# Designing a minibinder against TraJ

The binder covered a surface of TraJ, the IncF plasmid conjugative transfer regulator of Escherichia coli, where a helix bearing both charged and nonpolar side chains lay beside an exposed β-strand. In the 67-residue starting design, the binder's helix rested against the target's helix, and its third strand paired with the target's strand.

Target sequence: MYPMDRIQQKHARQIDLLENLTAVIQDYPNPACIRDETGKFIFCNTLFHESFLTQDQSAEKWLLSQRDFCELISVTEMEAYRNEHTHLNLVEDVFIQNRFWTISVQSFLNGHRNIILWQFYDAAHVRHKDSYNQKTIVSDDIRNIIRKGK

Starting binder: MRPPGTITITLDSDSISARVGGYRIRLRIPADADIRSVLRTMYLLAEAALRIARRREREALRRARRR

All structures and binding effects described here were computed, not measured. Each mutant was made from, and compared with, the parent sequence, meaning the best design up to that point. Changes always refer to binder residues.

## 1. R26G

Binder R26, in the third strand, packed against target L90 and shared a backbone hydrogen bond with it. Predicted binding was reduced by R26G, and the mutant had no reliable docked position. Glycine removes the side chain and loosens the backbone, which may have weakened strand pairing.

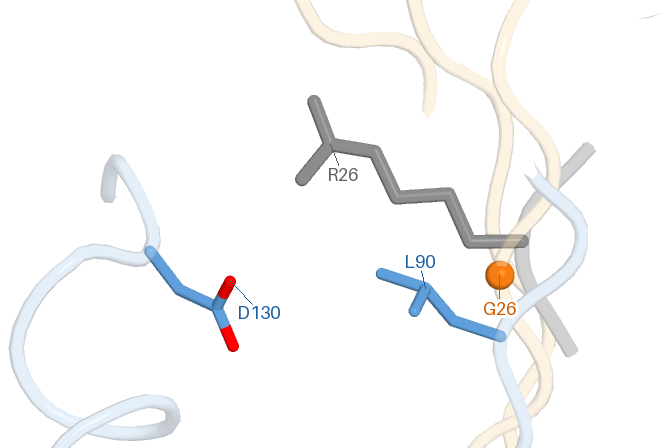
R26G near target L90 and D130, with the old side chain in gray, the new one in orange and target residues in blue. Throughout, dashed lines are the polar contacts of just the one model drawn; the discussion ignores those that don't recur across predictions.

## 2. L27S + R28M

Farther along that strand, L27 lay against target N89 and R28 against target L88. The pair of changes was computed to be unfavorable. No dependable binding geometry emerged; lost nonpolar bulk or lost charge could have been responsible.

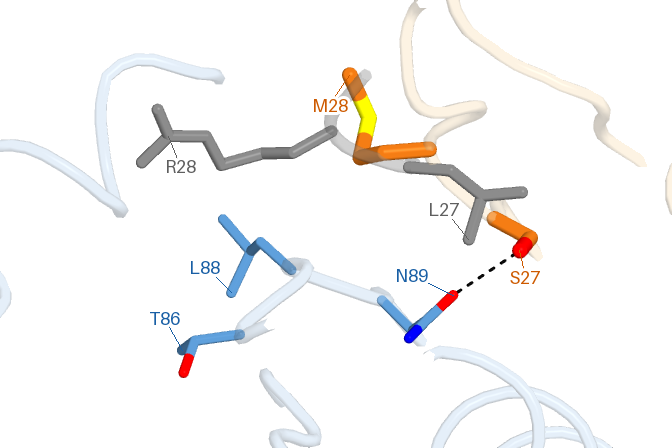
L27S + R28M beside target T86, L88 and N89.

## 3. R24A + L27K

Strand residue R24 met target E92 through packing, a backbone hydrogen bond and a salt bridge, but sat near the like charge of target R127. L27 touched target N89. With both replaced, predicted binding was reduced and the binder's placement became uncertain. Any relief of repulsion apparently failed to offset losing the salt bridge or the leucine.

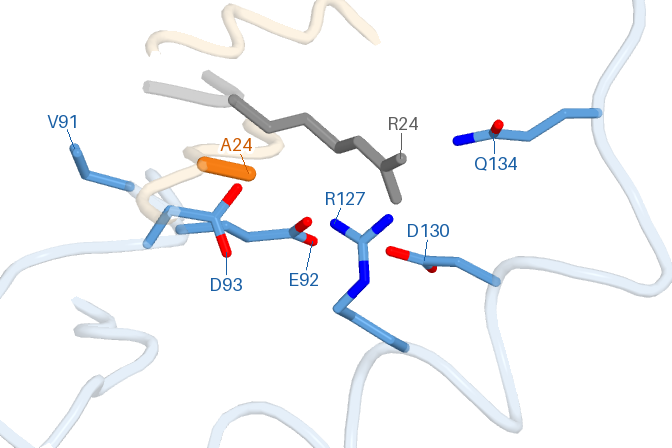
R24A overlaid on the parent's pose, near target E92, D93 and R127.

## 4. P30L

P30, in the loop after the third strand, only grazed target H85. Its replacement was computed to be strongly favorable, and the mutant became the parent sequence.

The binder shifted, and L30 packed against target H85, T86 and H87, forming a backbone hydrogen bond with T86. Binder L27 and V38 now reached target H87, and R28 reached target T136. Unlike proline, leucine has a backbone NH, so it probably extended the strand pairing while adding nonpolar contact.

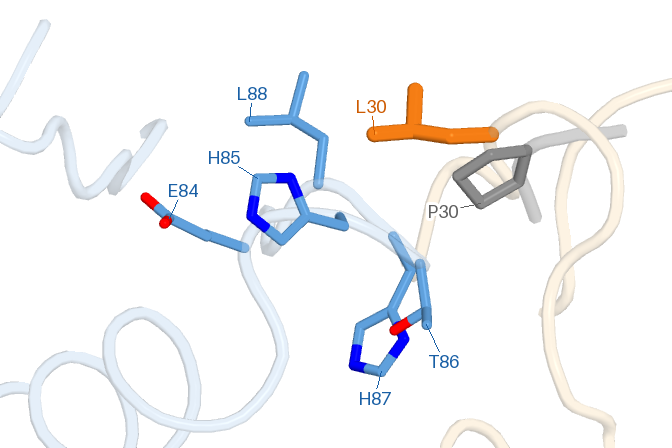
P30L beside target H85, T86 and H87, with the earlier binder overlaid on the mutant's pose.

## 5. L30F + R55A

L30 lay against target H85, T86 and H87. Helix residue R55 formed salt bridges with target D68 and E71 and packed against target R67 despite their like charges. Predicted binding was sharply reduced, with no trustworthy pose. The phenyl ring may have fitted poorly, or the salt bridges may have been missed.

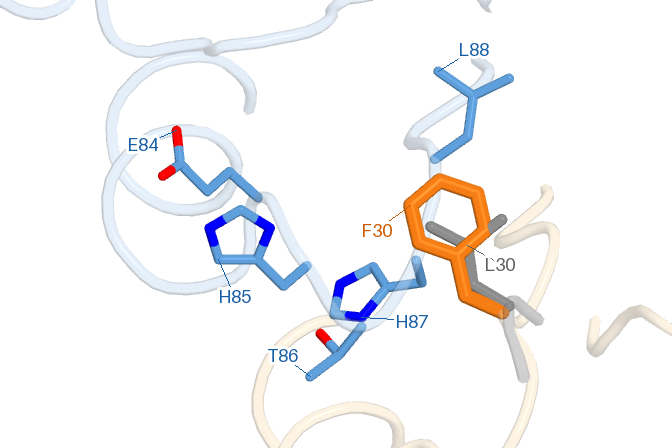
L30F near target H85, T86 and H87.

## 6. R28E + R56P

R28 hydrogen-bonded to the backbone of target L88 and packed against L88 and T136, while helix residue R56 paired with target D68. These changes were computed to be highly unfavorable, and docking was unresolved. Proline could have disrupted the helix as well as removing a salt bridge, although the charge reversal may also have contributed.

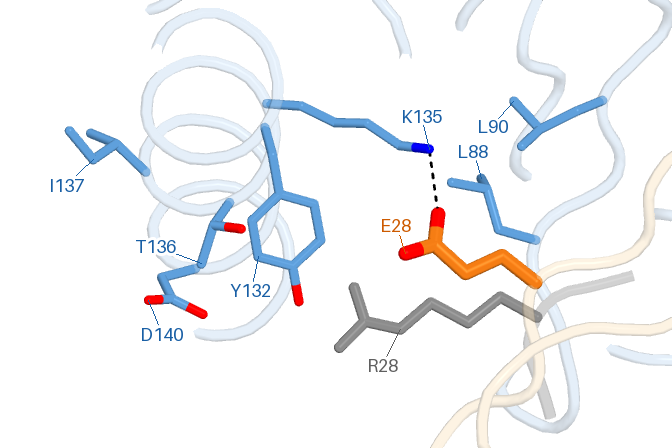
R28E near target L88, T136 and D140.

## 7. R26N + E59R

In this parent, R26 supplemented its contacts to target L90 with a salt bridge to target E92. Helix residue E59 paired with target R67. Predicted binding was greatly reduced.

N26 held on to L90 but lost E92. R59 found target D68 yet brought positive charge near R67, against which binder R55 no longer packed. Poorer charge matching at either site was a plausible cause.

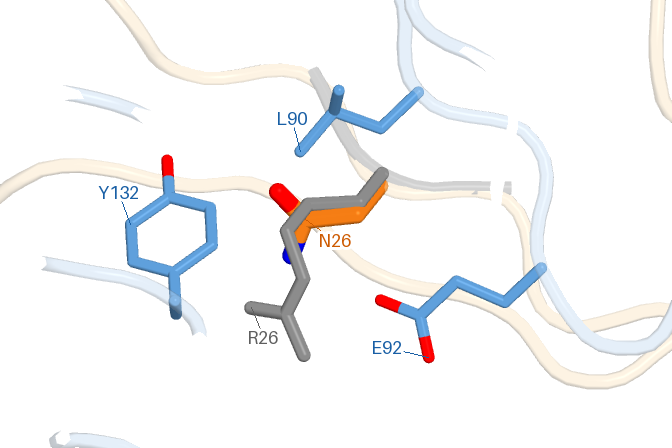
R26N beside target L90, E92 and Y132.

## 8. R28E + I29R

R28 contacted target L88 and T136, whereas its strand neighbor I29 only brushed target T86 and H87. The combination was computed to be unfavorable. E28 kept the backbone bond to L88 but packed against target L90 instead, and R29 remained peripheral. Glutamate may have been ill suited near target D140, or arginine may have unsettled the binder's fold.

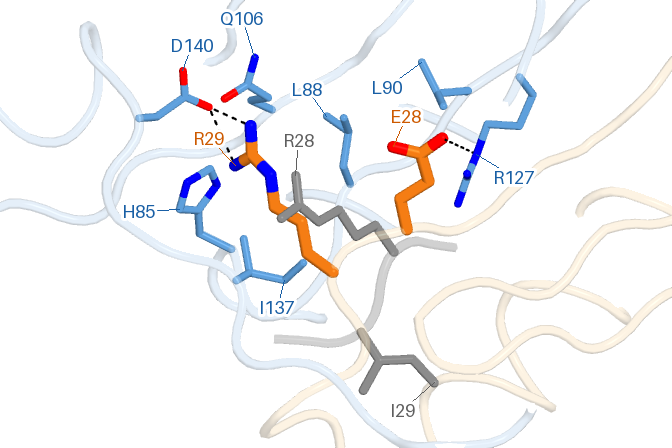
R28E + I29R with target H85, L88, L90 and D140.

## 9. R24K + V38A

R24 formed a salt bridge with target E92, and helix residue V38 packed against target H87. Predicted binding was reduced in this mutant. K24 retained packing and the backbone bond but not the salt bridge, A38 scarcely reached H87, and binder R28 lost target T136. Both shorter side chains seemed to give up useful contact.

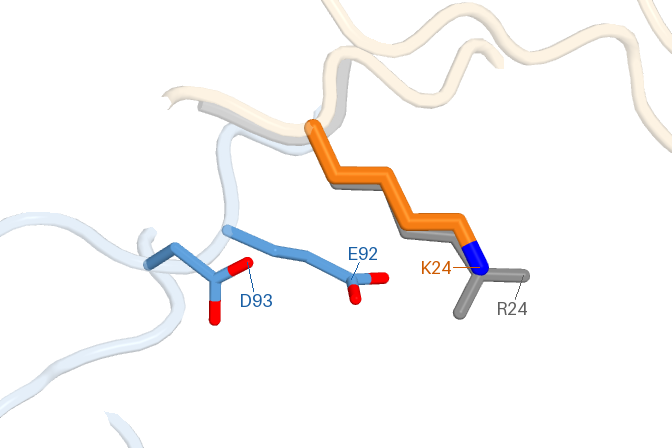
R24K beside target E92 and D93.

## 10. R55K

R55 bridged target D68 and E71 while resting against target R67. Although it conserved the charge, R55K was computed to be very unfavorable, and the complex could not be modelled with confidence. Arginine's longer reach and broad guanidinium group probably engaged the acids in a way lysine could not.

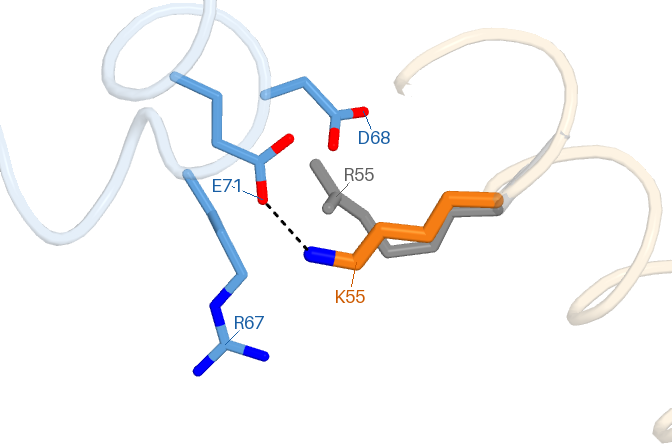
R55K among target R67, D68 and E71.

## 11. R28K

R28 paired with the backbone of target L88 and packed against L88 and T136. Predicted binding was essentially unchanged, and the parent sequence was retained. K28 preserved the L88 contacts without touching T136, suggesting that the latter contact mattered little.

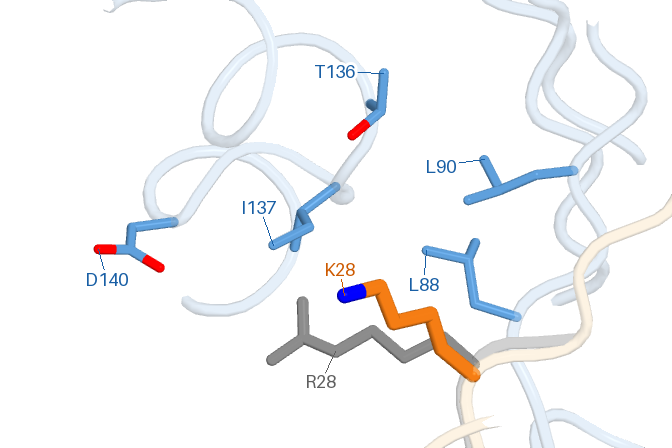
R28K near target L88, T136 and D140.

## 12. R19H

R19, in the second strand, formed a salt bridge with target D93. Histidine here was computed to be unfavorable. Shorter and mostly uncharged, it made no lasting target contact. Binder Y23 also lost target V91, and R26 lost its salt bridge to target E92, so R19 may have steadied this end of the interface.

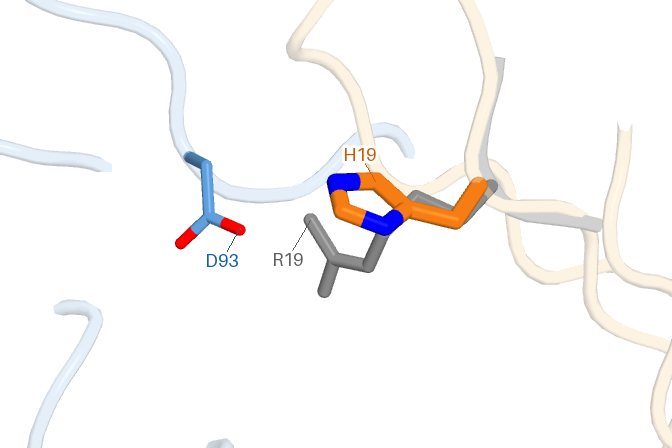
R19H near target D93.

## 13. V38T + T41Y

In the binder's helix, V38 packed against target H87. T41 hydrogen-bonded to target E79, N83 and H87 and packed against E79 and H87. Predicted binding was severely reduced, leaving no credible pose. Tyrosine was likely too large for this polar junction, though the added polarity at position 38 could also have hurt.

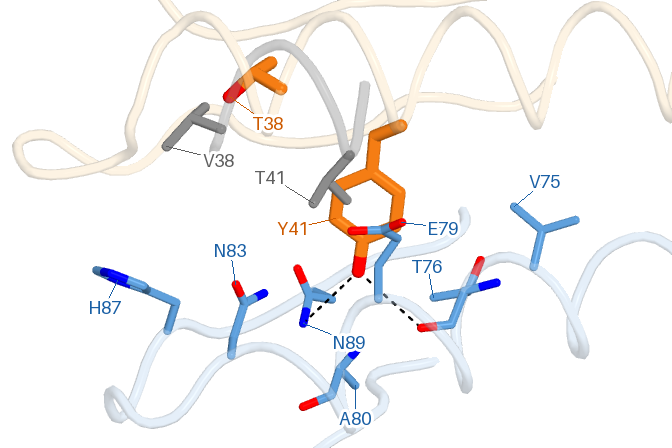
V38T + T41Y near target E79, N83 and H87.

## 14. I29L + T41S

I29 lay at the fringe of target T86 and H87, and T41 engaged target E79, N83 and H87. Predicted binding was improved, and both changes entered the parent sequence alongside P30L.

L29 stayed peripheral, S41 kept threonine's contacts, and binder R24 lost its salt bridge to target E92. These contacts did not explain the gain, and neither change could be credited alone.

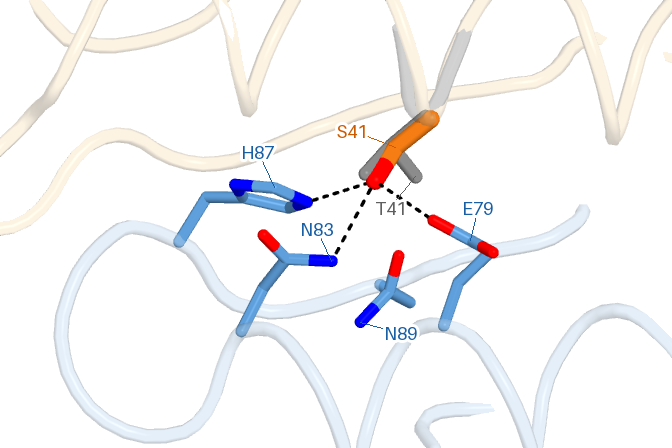
T41S among target E79, N83, H87 and N89.

## 15. R19N

R19 still paired with target D93 in the new parent. Asparagine was computed to be unfavorable and made no persistent target contact, although binder R24 regained its salt bridge to target E92 and R26 packed against E92. As with histidine, the side chain probably lacked the length and charge to engage D93.

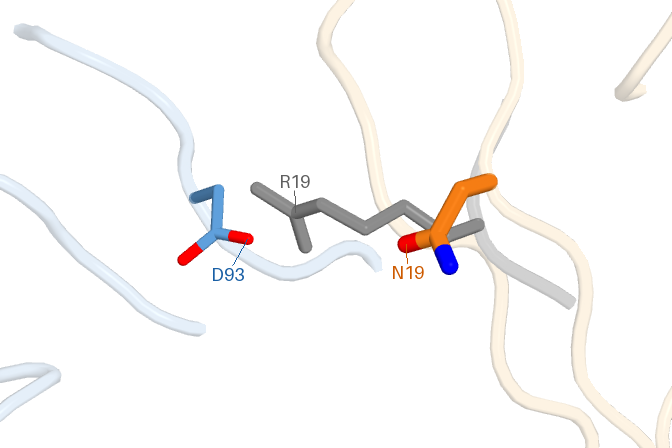
R19N near target D93.

## 16. R28L + L30G

R28 now had a salt bridge to target D140 besides its L88 contacts, and L30 covered target H85, T86 and H87. Predicted binding was reduced.

The binder moved, and L28 packed against target L88 and L90 but lost D140. G30 kept only the backbone bond to T86. Strand pairing apparently could not compensate for the lost packing, the lost charge, or both.

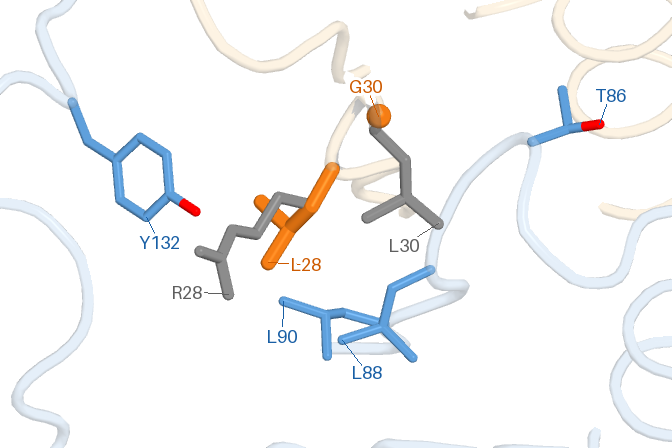
R28L + L30G near target T86, L88 and L90, with the parent overlaid on the mutant's pose.

## 17. T6R

T6, in a loop near the binder's N-terminus, had no stable target contact. The change was computed to be about neutral and was not kept. R6 likewise stayed clear of the target, and an added contact between binder L30 and target L88 brought no evident benefit.

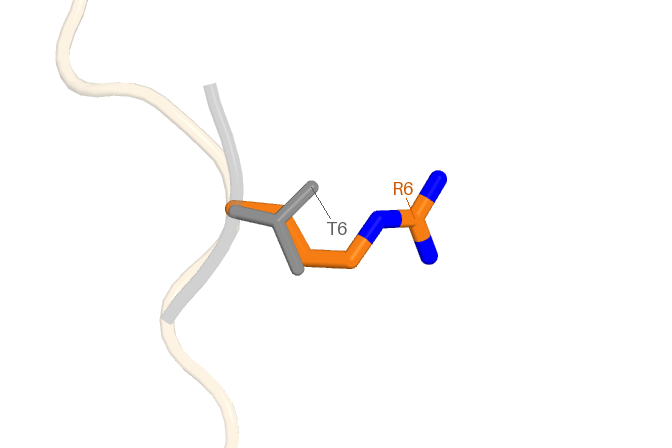
T6R, with no target residue close enough to be drawn.

## What the predictions favor against TraJ

The best design was mutant 14, carrying I29L + P30L + T41S. Its predicted binding was greatly improved over the start, and its interface was modelled with confidence.

Final binder: MRPPGTITITLDSDSISARVGGYRIRLRLLADADIRSVLRSMYLLAEAALRIARRREREALRRARRR

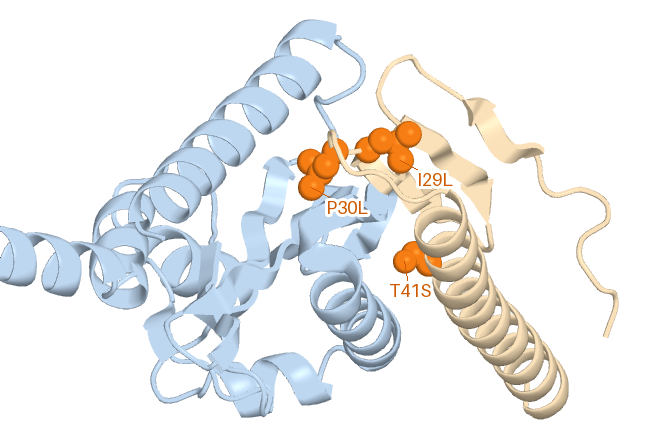
The final complex, with the target in pale blue, the binder in pale orange and side chains that differ from the start as orange spheres.

The predictions favored a binder whose residues 24, 26, 28 and 30 paired with the backbone of target E92, L90, L88 and T86. Leucine suited position 30, and binder L27 and V38 joined it around target H87. Arginine was preferred at position 19, opposite target D93, and served well at 26, near target E92. Position 28 accepted arginine or lysine.

Along the helix, the models favored a small hydroxyl side chain at 41, facing target E79, N83 and H87, and arginine at 55, facing target D68 and E71. Binder R51, R56 and E59 completed the charge pairing with target E71, D68 and R67, while Y23, L45, A48 and I52 covered the patch around target L72 and V75. Of these, only 56 and 59 were varied.

The clearest things to avoid were glycine at 26, proline at 30, lysine at 55 and short neutral residues at 19. Bulk at 41, proline in the helix and charge reversal at 28 or 59 also looked unfavorable, but were tested only together with other changes.